The nanobody covered a mixed surface on a DUF1488 domain-containing protein from Bradyrhizobium, where strands rich in isoleucine lie beside helices and a loop bearing polar and charged side chains.

Target sequence: MDGFKIKIARIEIISPNERGEDLRLAFQFESDQTSFSLPVFLNSREFDDTEVVEVARSKLYEVFRQLCDQCKVWQLSDDERRKLASINARPAS

Starting nanobody: QVQLQESGGGLVQAGGSLRLSCAASGSIEDGDIITWYRQAPGKQREWVATMFGVDLARYASSVEGRFTLSRDNAKNTVYLQMNSLKPEDTAVYYCNLADIFEQYWGQGTQVTVSS

Computed backbone of the complex, before any changes:
């Protein structure tokens, strides 16, 4: 798997939410198969500005780890994929 | 690997102005975070100002209203305009660039403000 191209597309200072988060970083993820954006929210008072990206990446890692664990049972075996491929496609309307 | 070079420092009388430049060897992307710090002899490094992306900046209270950040994407350079300089602004000024994976520091430029 060749992976994703990852960048920070936008950073905004926002009114603090209930958790005191005042920074919003929009991460953009692009691969051959899909493209999406995720916001990460940080409380800028908890760290130094040179640490913003490092802290944001750590939060994203935990999100992806949790999602990966939750979606683990969605994997298809090779046999399951073959069974799906043997079903005729819906007729064109 | 990005390399950063600060320039524009020097000796200036109190009340004077200087413009510091932080020139990057590669493109500065819209999501890159550029931060200026300063360090006087025998003191801890002090945060001065941060540019978040293209148009969002914030400043330490000690410099707000006197210092202004700007950028020129065509030249891959960020500027720190320093007005109404005071002797306590005397320090080596460093720029930092943080992209998604790495941080880079410049070597620093000396600013000396005489009374």

All structures and outcomes here came from prediction, and none was measured. Numbering is sequential along each chain rather than by an antibody scheme, and every substitution is in the binder.

At the start, CDR2 lay against target Ile11 and Ile13, and CDR3 reached target Ile6, Ile8, Phe27 and Arg57. Framework and CDR residues together surrounded target Asp48, Asp49 and Thr50.

## Variant 1

Changing Asp99 to Gln and Ile100 to Leu, both in CDR3, was predicted to boost binding. Residue 99 still only grazed target Val53. Leucine kept the packing on target Ile6 and Ile8 and the backbone hydrogen bond to Arg57, but lost Phe27. These contacts did not explain the gain. The variant became the running best.

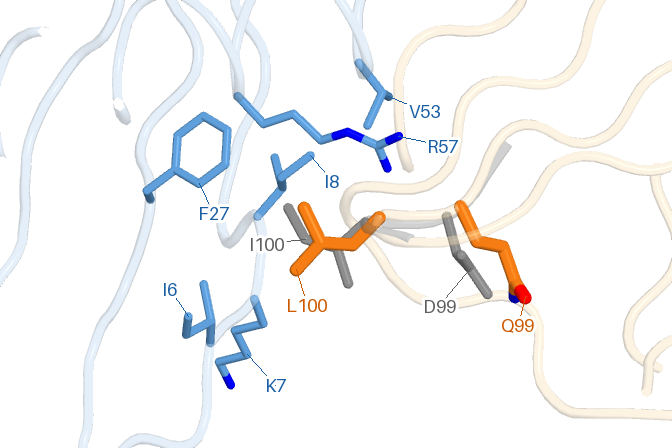
Ile100 to Leu and Asp99 to Gln near target Ile6, Ile8, Val53 and Arg57, with old side chains gray, new ones orange and target residues blue. In every panel, a dashed line is a polar contact in that particular model; the text goes by what most predictions agree on, which may be fewer bonds.

## Variant 2

Arg58 to Val with Leu100 to Trp was computed to be highly unfavorable, and no reliable complex emerged. In CDR2, Arg58 had formed salt bridges with target Asp22 and Asp49 and a hydrogen bond with Ser44, which valine cannot supply. Tryptophan may also have been too bulky for the site by target Ile6.

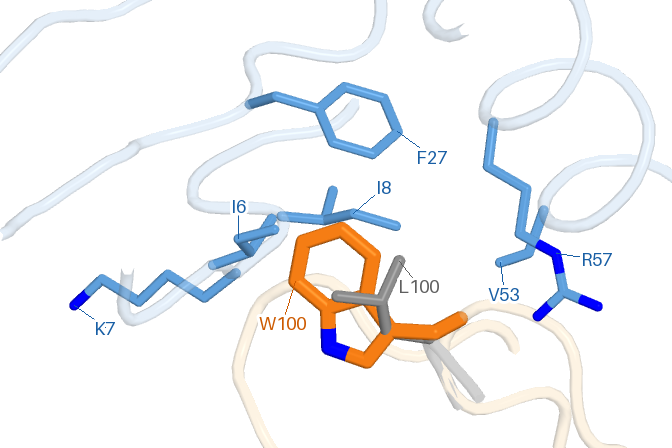
Leu100 to Trp, overlaid on the earlier design's pose near target Ile6, Ile8 and Phe27.

## Variant 3

Together, Asp30 to Glu, Leu56 to Ile, Asn96 to Ser and Leu100 to Ile were predicted to diminish binding sharply. The shorter Ser96 no longer reached target Thr50, and binder Thr50 lost its hydrogen bond to target Asp49. Ile100 exchanged target Ile8 for Phe27 and Arg57, while positions 30 and 56 changed little. Weakened polar anchoring was one possible cause.

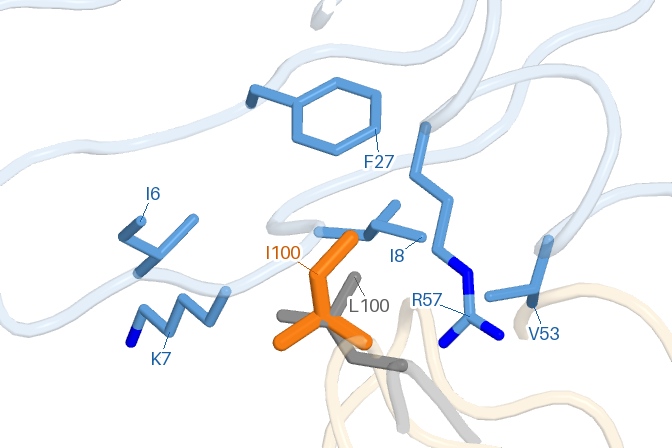
Leu100 to Ile beside target Ile6, Ile8, Phe27 and Arg57.

## Variant 4

Leu56 to Ile and Gln99 to Asn also greatly diminished predicted binding. Ile56 added target Ile11 to its contacts with Glu12 and Ile13, and Asn99 remained peripheral. However, binder Ile33 lost target Ile11, and the bond from binder Thr50 to target Asp49 again disappeared, suggesting a shift beyond the substituted positions.

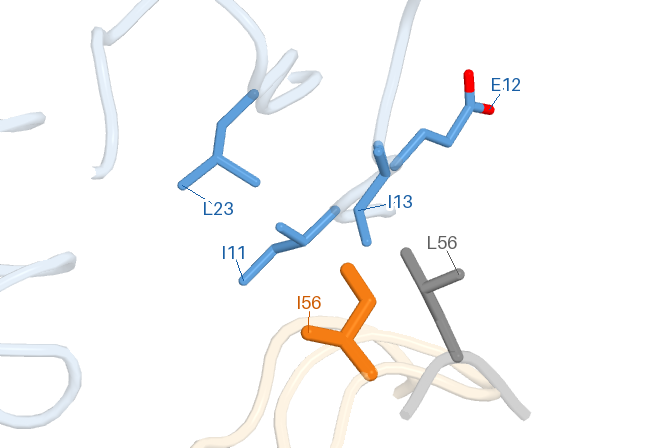
Leu56 to Ile beside target Ile11, Glu12 and Ile13.

## Variant 5

The combination of Ile33 to Val, Phe101 to Tyr, Glu102 to Gly and Gln103 to Asn was computed to be favorable. In CDR1, the smaller valine only brushed target Ile11, Val52 and Val53, where isoleucine had packed. Asn103 preserved the hydrogen bond to the backbone of target Thr50, and residues 101 and 102 made little or no contact. The source of the gain was unclear, but all four were carried forward.

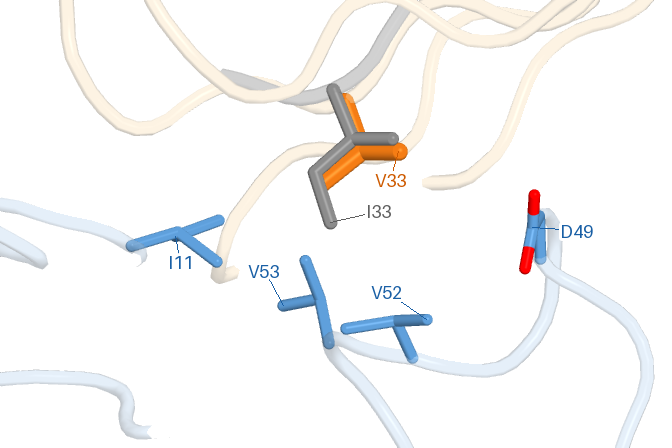
Ile33 to Val near target Ile11, Asp49, Val52 and Val53.

## Variant 6

Val33 to Ile, Ile34 to Thr, Leu56 to Ile and Tyr101 to Gly left predicted binding essentially unchanged. Ile33 restored packing on target Ile11, Val52 and Val53, Ile56 matched leucine's contacts, and positions 34 and 101 stayed marginal. Isoleucine at 56 was therefore tolerable in this setting. The running best was retained.

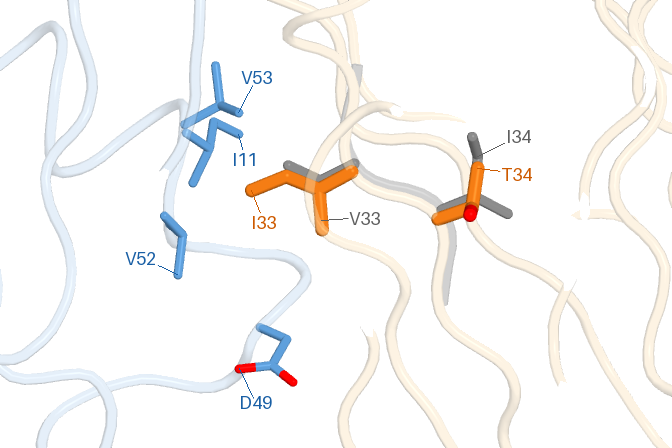
Val33 to Ile and Ile34 to Thr near target Ile11, Val52 and Val53.

## Variant 7

Pairing Gly31 to Ile with Arg58 to Ser was computed to be unfavorable. Ile31 in CDR1 spread over target Ile8 through Ile11, which glycine had scarcely reached. Ser58, however, gave up arginine's packing on target Ile13, hydrogen bond to Ser44 and salt bridge with Asp49. Those losses plausibly outweighed the added packing.

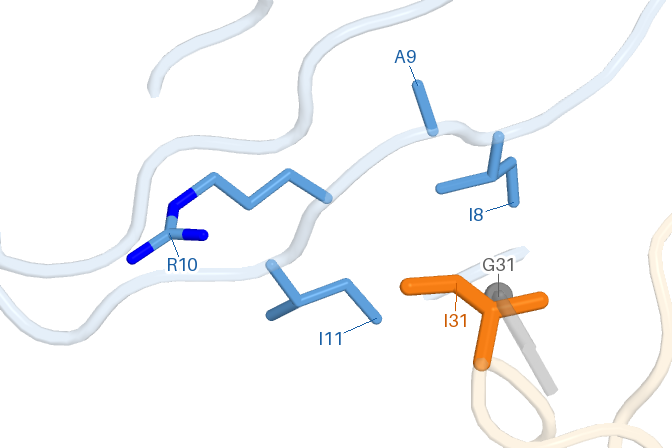
Gly31 to Ile along target Ile8, Ala9, Arg10 and Ile11.

## Variant 8

Predicted binding held steady with Gly31 to Phe and Leu100 to Ile. Phenylalanine covered target Ile8 through Ile11, while Ile100 gained Lys7, Ile8 and Phe27 and kept its backbone bond to Arg57, though not its packing there. The broader contact brought no net benefit, so neither was adopted.

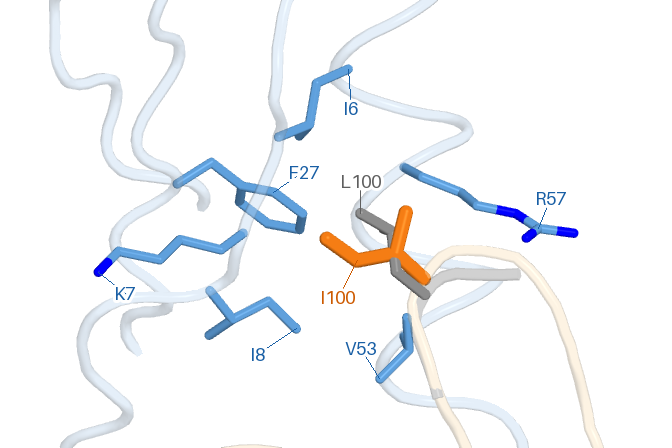
Leu100 to Ile among target Ile6, Lys7, Ile8 and Phe27.

## Variant 9

Gly31 to Pro and Val33 to Leu were predicted to diminish binding. Proline packed on target Ile8 and Ala9, and leucine on Ile11 and Val52, each more closely than its predecessor. The contacts offered no explanation, although proline may have constrained CDR1.

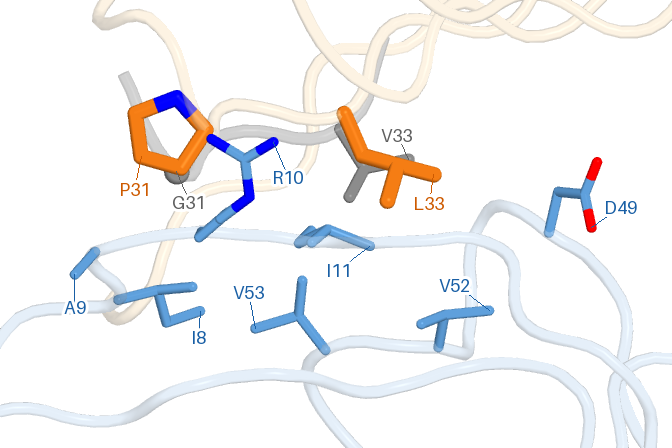
Val33 to Leu and Gly31 to Pro near target Ile8, Ala9, Ile11 and Val52.

## Variant 10

In CDR2, Asp55 to Trp with Leu56 to Thr was predicted to boost binding. Aspartate had made no lasting contact, whereas tryptophan lay across target Ala9, Arg10 and Ile11, a largely nonpolar stretch suited to its broad ring. Thr56 kept target Ile13 but released Glu12, and binder Arg58 regained its salt bridge with target Asp22. Both substitutions entered the running best.

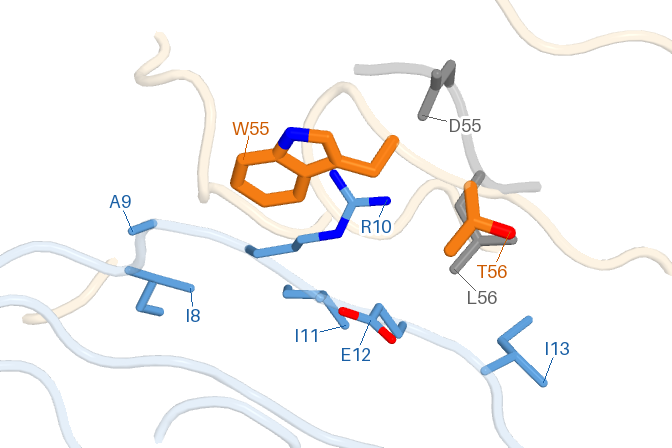
Asp55 to Trp and Leu56 to Thr along target Ala9 through Ile13.

## Variant 11

Changing Trp55 to Glu and Asn103 to Gln was computed to be unfavorable. Glutamate lost all of tryptophan's packing, despite the positive charge of target Arg10 nearby. Gln103 kept the backbone bond to target Thr50 and added packing there, so removal of the ring seemed the likelier cause.

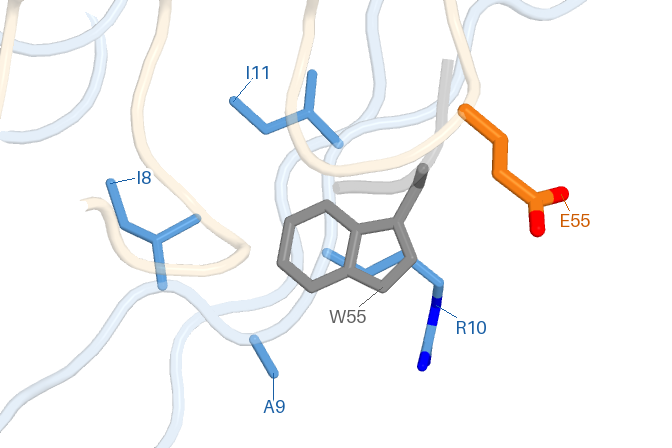
Trp55 to Glu near target Ala9, Arg10 and Ile11.

## Variant 12

Val33 to Trp and Thr35 to Lys, both in CDR1, severely diminished predicted binding, leaving no dependable model of the complex. Valine had rested on target Val52 and Val53, and threonine on target Thr50. These close quarters probably could not accommodate one or both larger side chains.

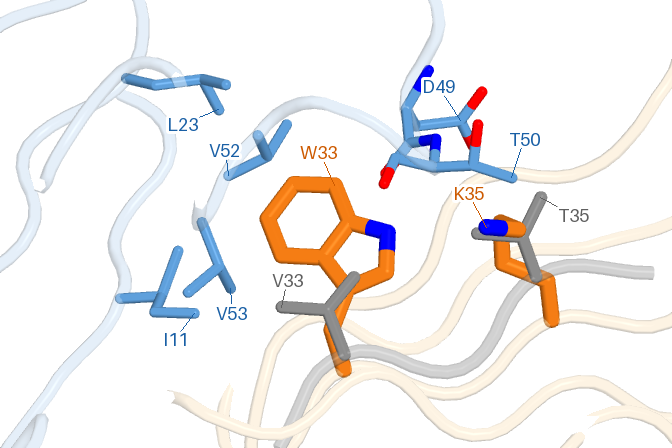
Val33 to Trp and Thr35 to Lys near target Thr50, Val52 and Val53.

## Variant 13

A variant combining Trp55 to Phe, Arg58 to Ser, Leu100 to Ile and Asn103 to Thr was computed to be strongly unfavorable. Phe55 and Ser58 both fell out of steady contact, and Thr103 lost the hydrogen bond to the backbone of target Thr50. Ile100 gained target Lys7 and Phe27, apparently too little to offset losses at three sites.

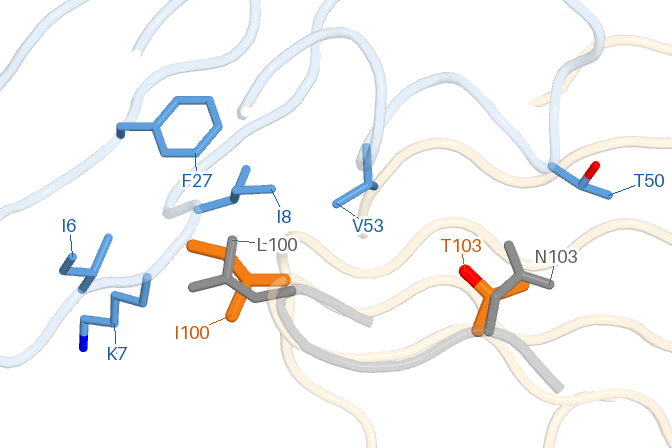
Leu100 to Ile and Asn103 to Thr near target Ile6, Lys7, Phe27 and Thr50.

## Variant 14

Binder Thr50 to Tyr with Tyr101 to Phe was predicted to diminish binding greatly. Tyr50 still hydrogen-bonded to target Asp49 and added packing on target Thr50, while Phe101 packed on Ile6. Yet binder Arg45 lost its salt bridge with target Asp48, and binder Trp55 lost target Ala9 and Ile11. The larger residue at 50 may have displaced the nanobody.

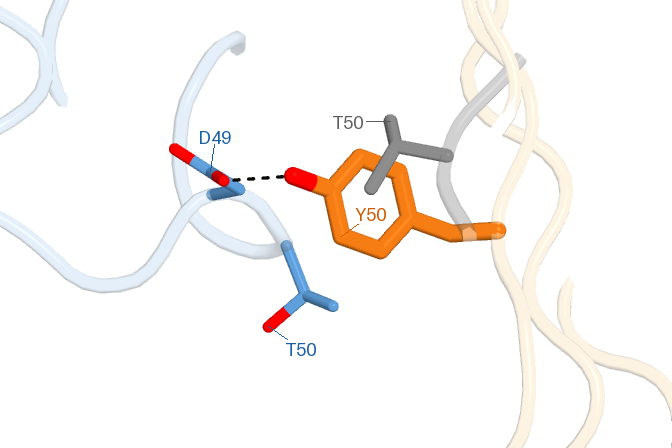
Binder Thr50 to Tyr beside target Asp49 and Thr50.

## Variant 15

Gly31 to Ala and Tyr101 to Thr were computed to be unfavorable. Alanine packed on target Ile8, threonine gave up a faint contact with Ile6, and binder Ala98 lost target Val53. Such small changes did not clearly account for the decline.

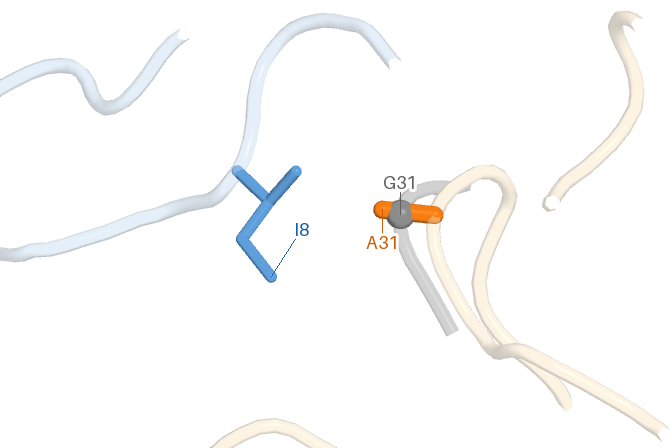
Gly31 to Ala beside target Ile8.

## Variant 16

Predicted binding was diminished by Thr35 to Ile and Thr56 to Asp. Asp56 added a hydrogen bond to the backbone of target Ile13, and Ile35 extended its packing from target Thr50 to Asp49. Meanwhile, binder Val33 lost target Val52 and Val53, and binder Arg45 lost target Asp48. Crowding at 35, or a negative charge near target Glu12, could have contributed.

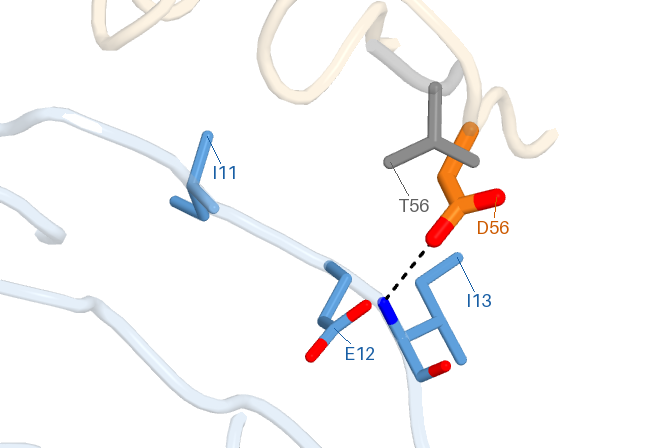
Thr56 to Asp beside target Ile11, Glu12 and Ile13.

## What the predictions favored

Variant 10 was the overall best, with a confidently modelled interface and far better predicted binding than the start. It carried Val33, Trp55, Thr56, Gln99, Leu100, Tyr101, Gly102 and Asn103.

Final nanobody: QVQLQESGGGLVQAGGSLRLSCAASGSIEDGDVITWYRQAPGKQREWVATMFGVWTARYASSVEGRFTLSRDNAKNTVYLQMNSLKPEDTAVYYCNLAQLYGNYWGQGTQVTVSS

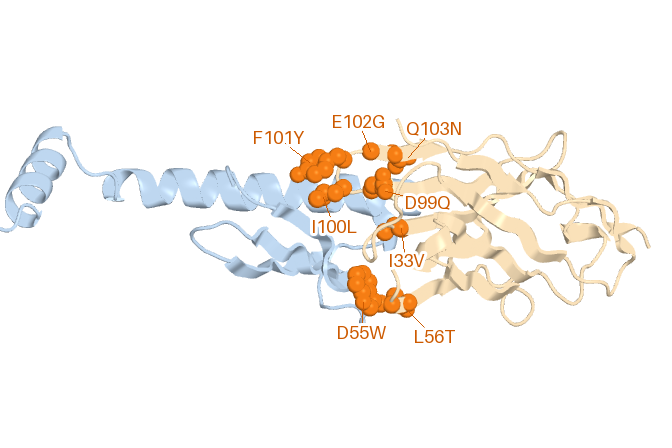
The final complex, with the target pale blue, the binder pale orange and side chains that differ from the start as orange spheres.

Because substitutions came in groups, preferences at single positions remained inferences. Along the target's strands, the predictions favored nonpolar cover: binder Trp55 over target Ala9 to Ile11, binder Phe52 against target Ile11, Ile13 and Leu23, and leucine or isoleucine at 100 by target Ile6, with a backbone bond to Arg57.

On the acidic side, they favored binder Arg58 reaching target Asp22, Ser44 and Asp49, and framework Tyr37 and Arg45 engaging target Asp48. Compact polar binder residues, Thr35, Thr50, Asn96 and Asn103, suited target Asp49 and Thr50, while valine or isoleucine at 33 fitted target Val52 and Val53.

The changes to avoid were removing Arg58 or Trp55 and introducing bulky side chains at 33, 35, 50 or 100. No variant that replaced Gly31 improved predicted binding, and new contacts counted for little when established ones were lost.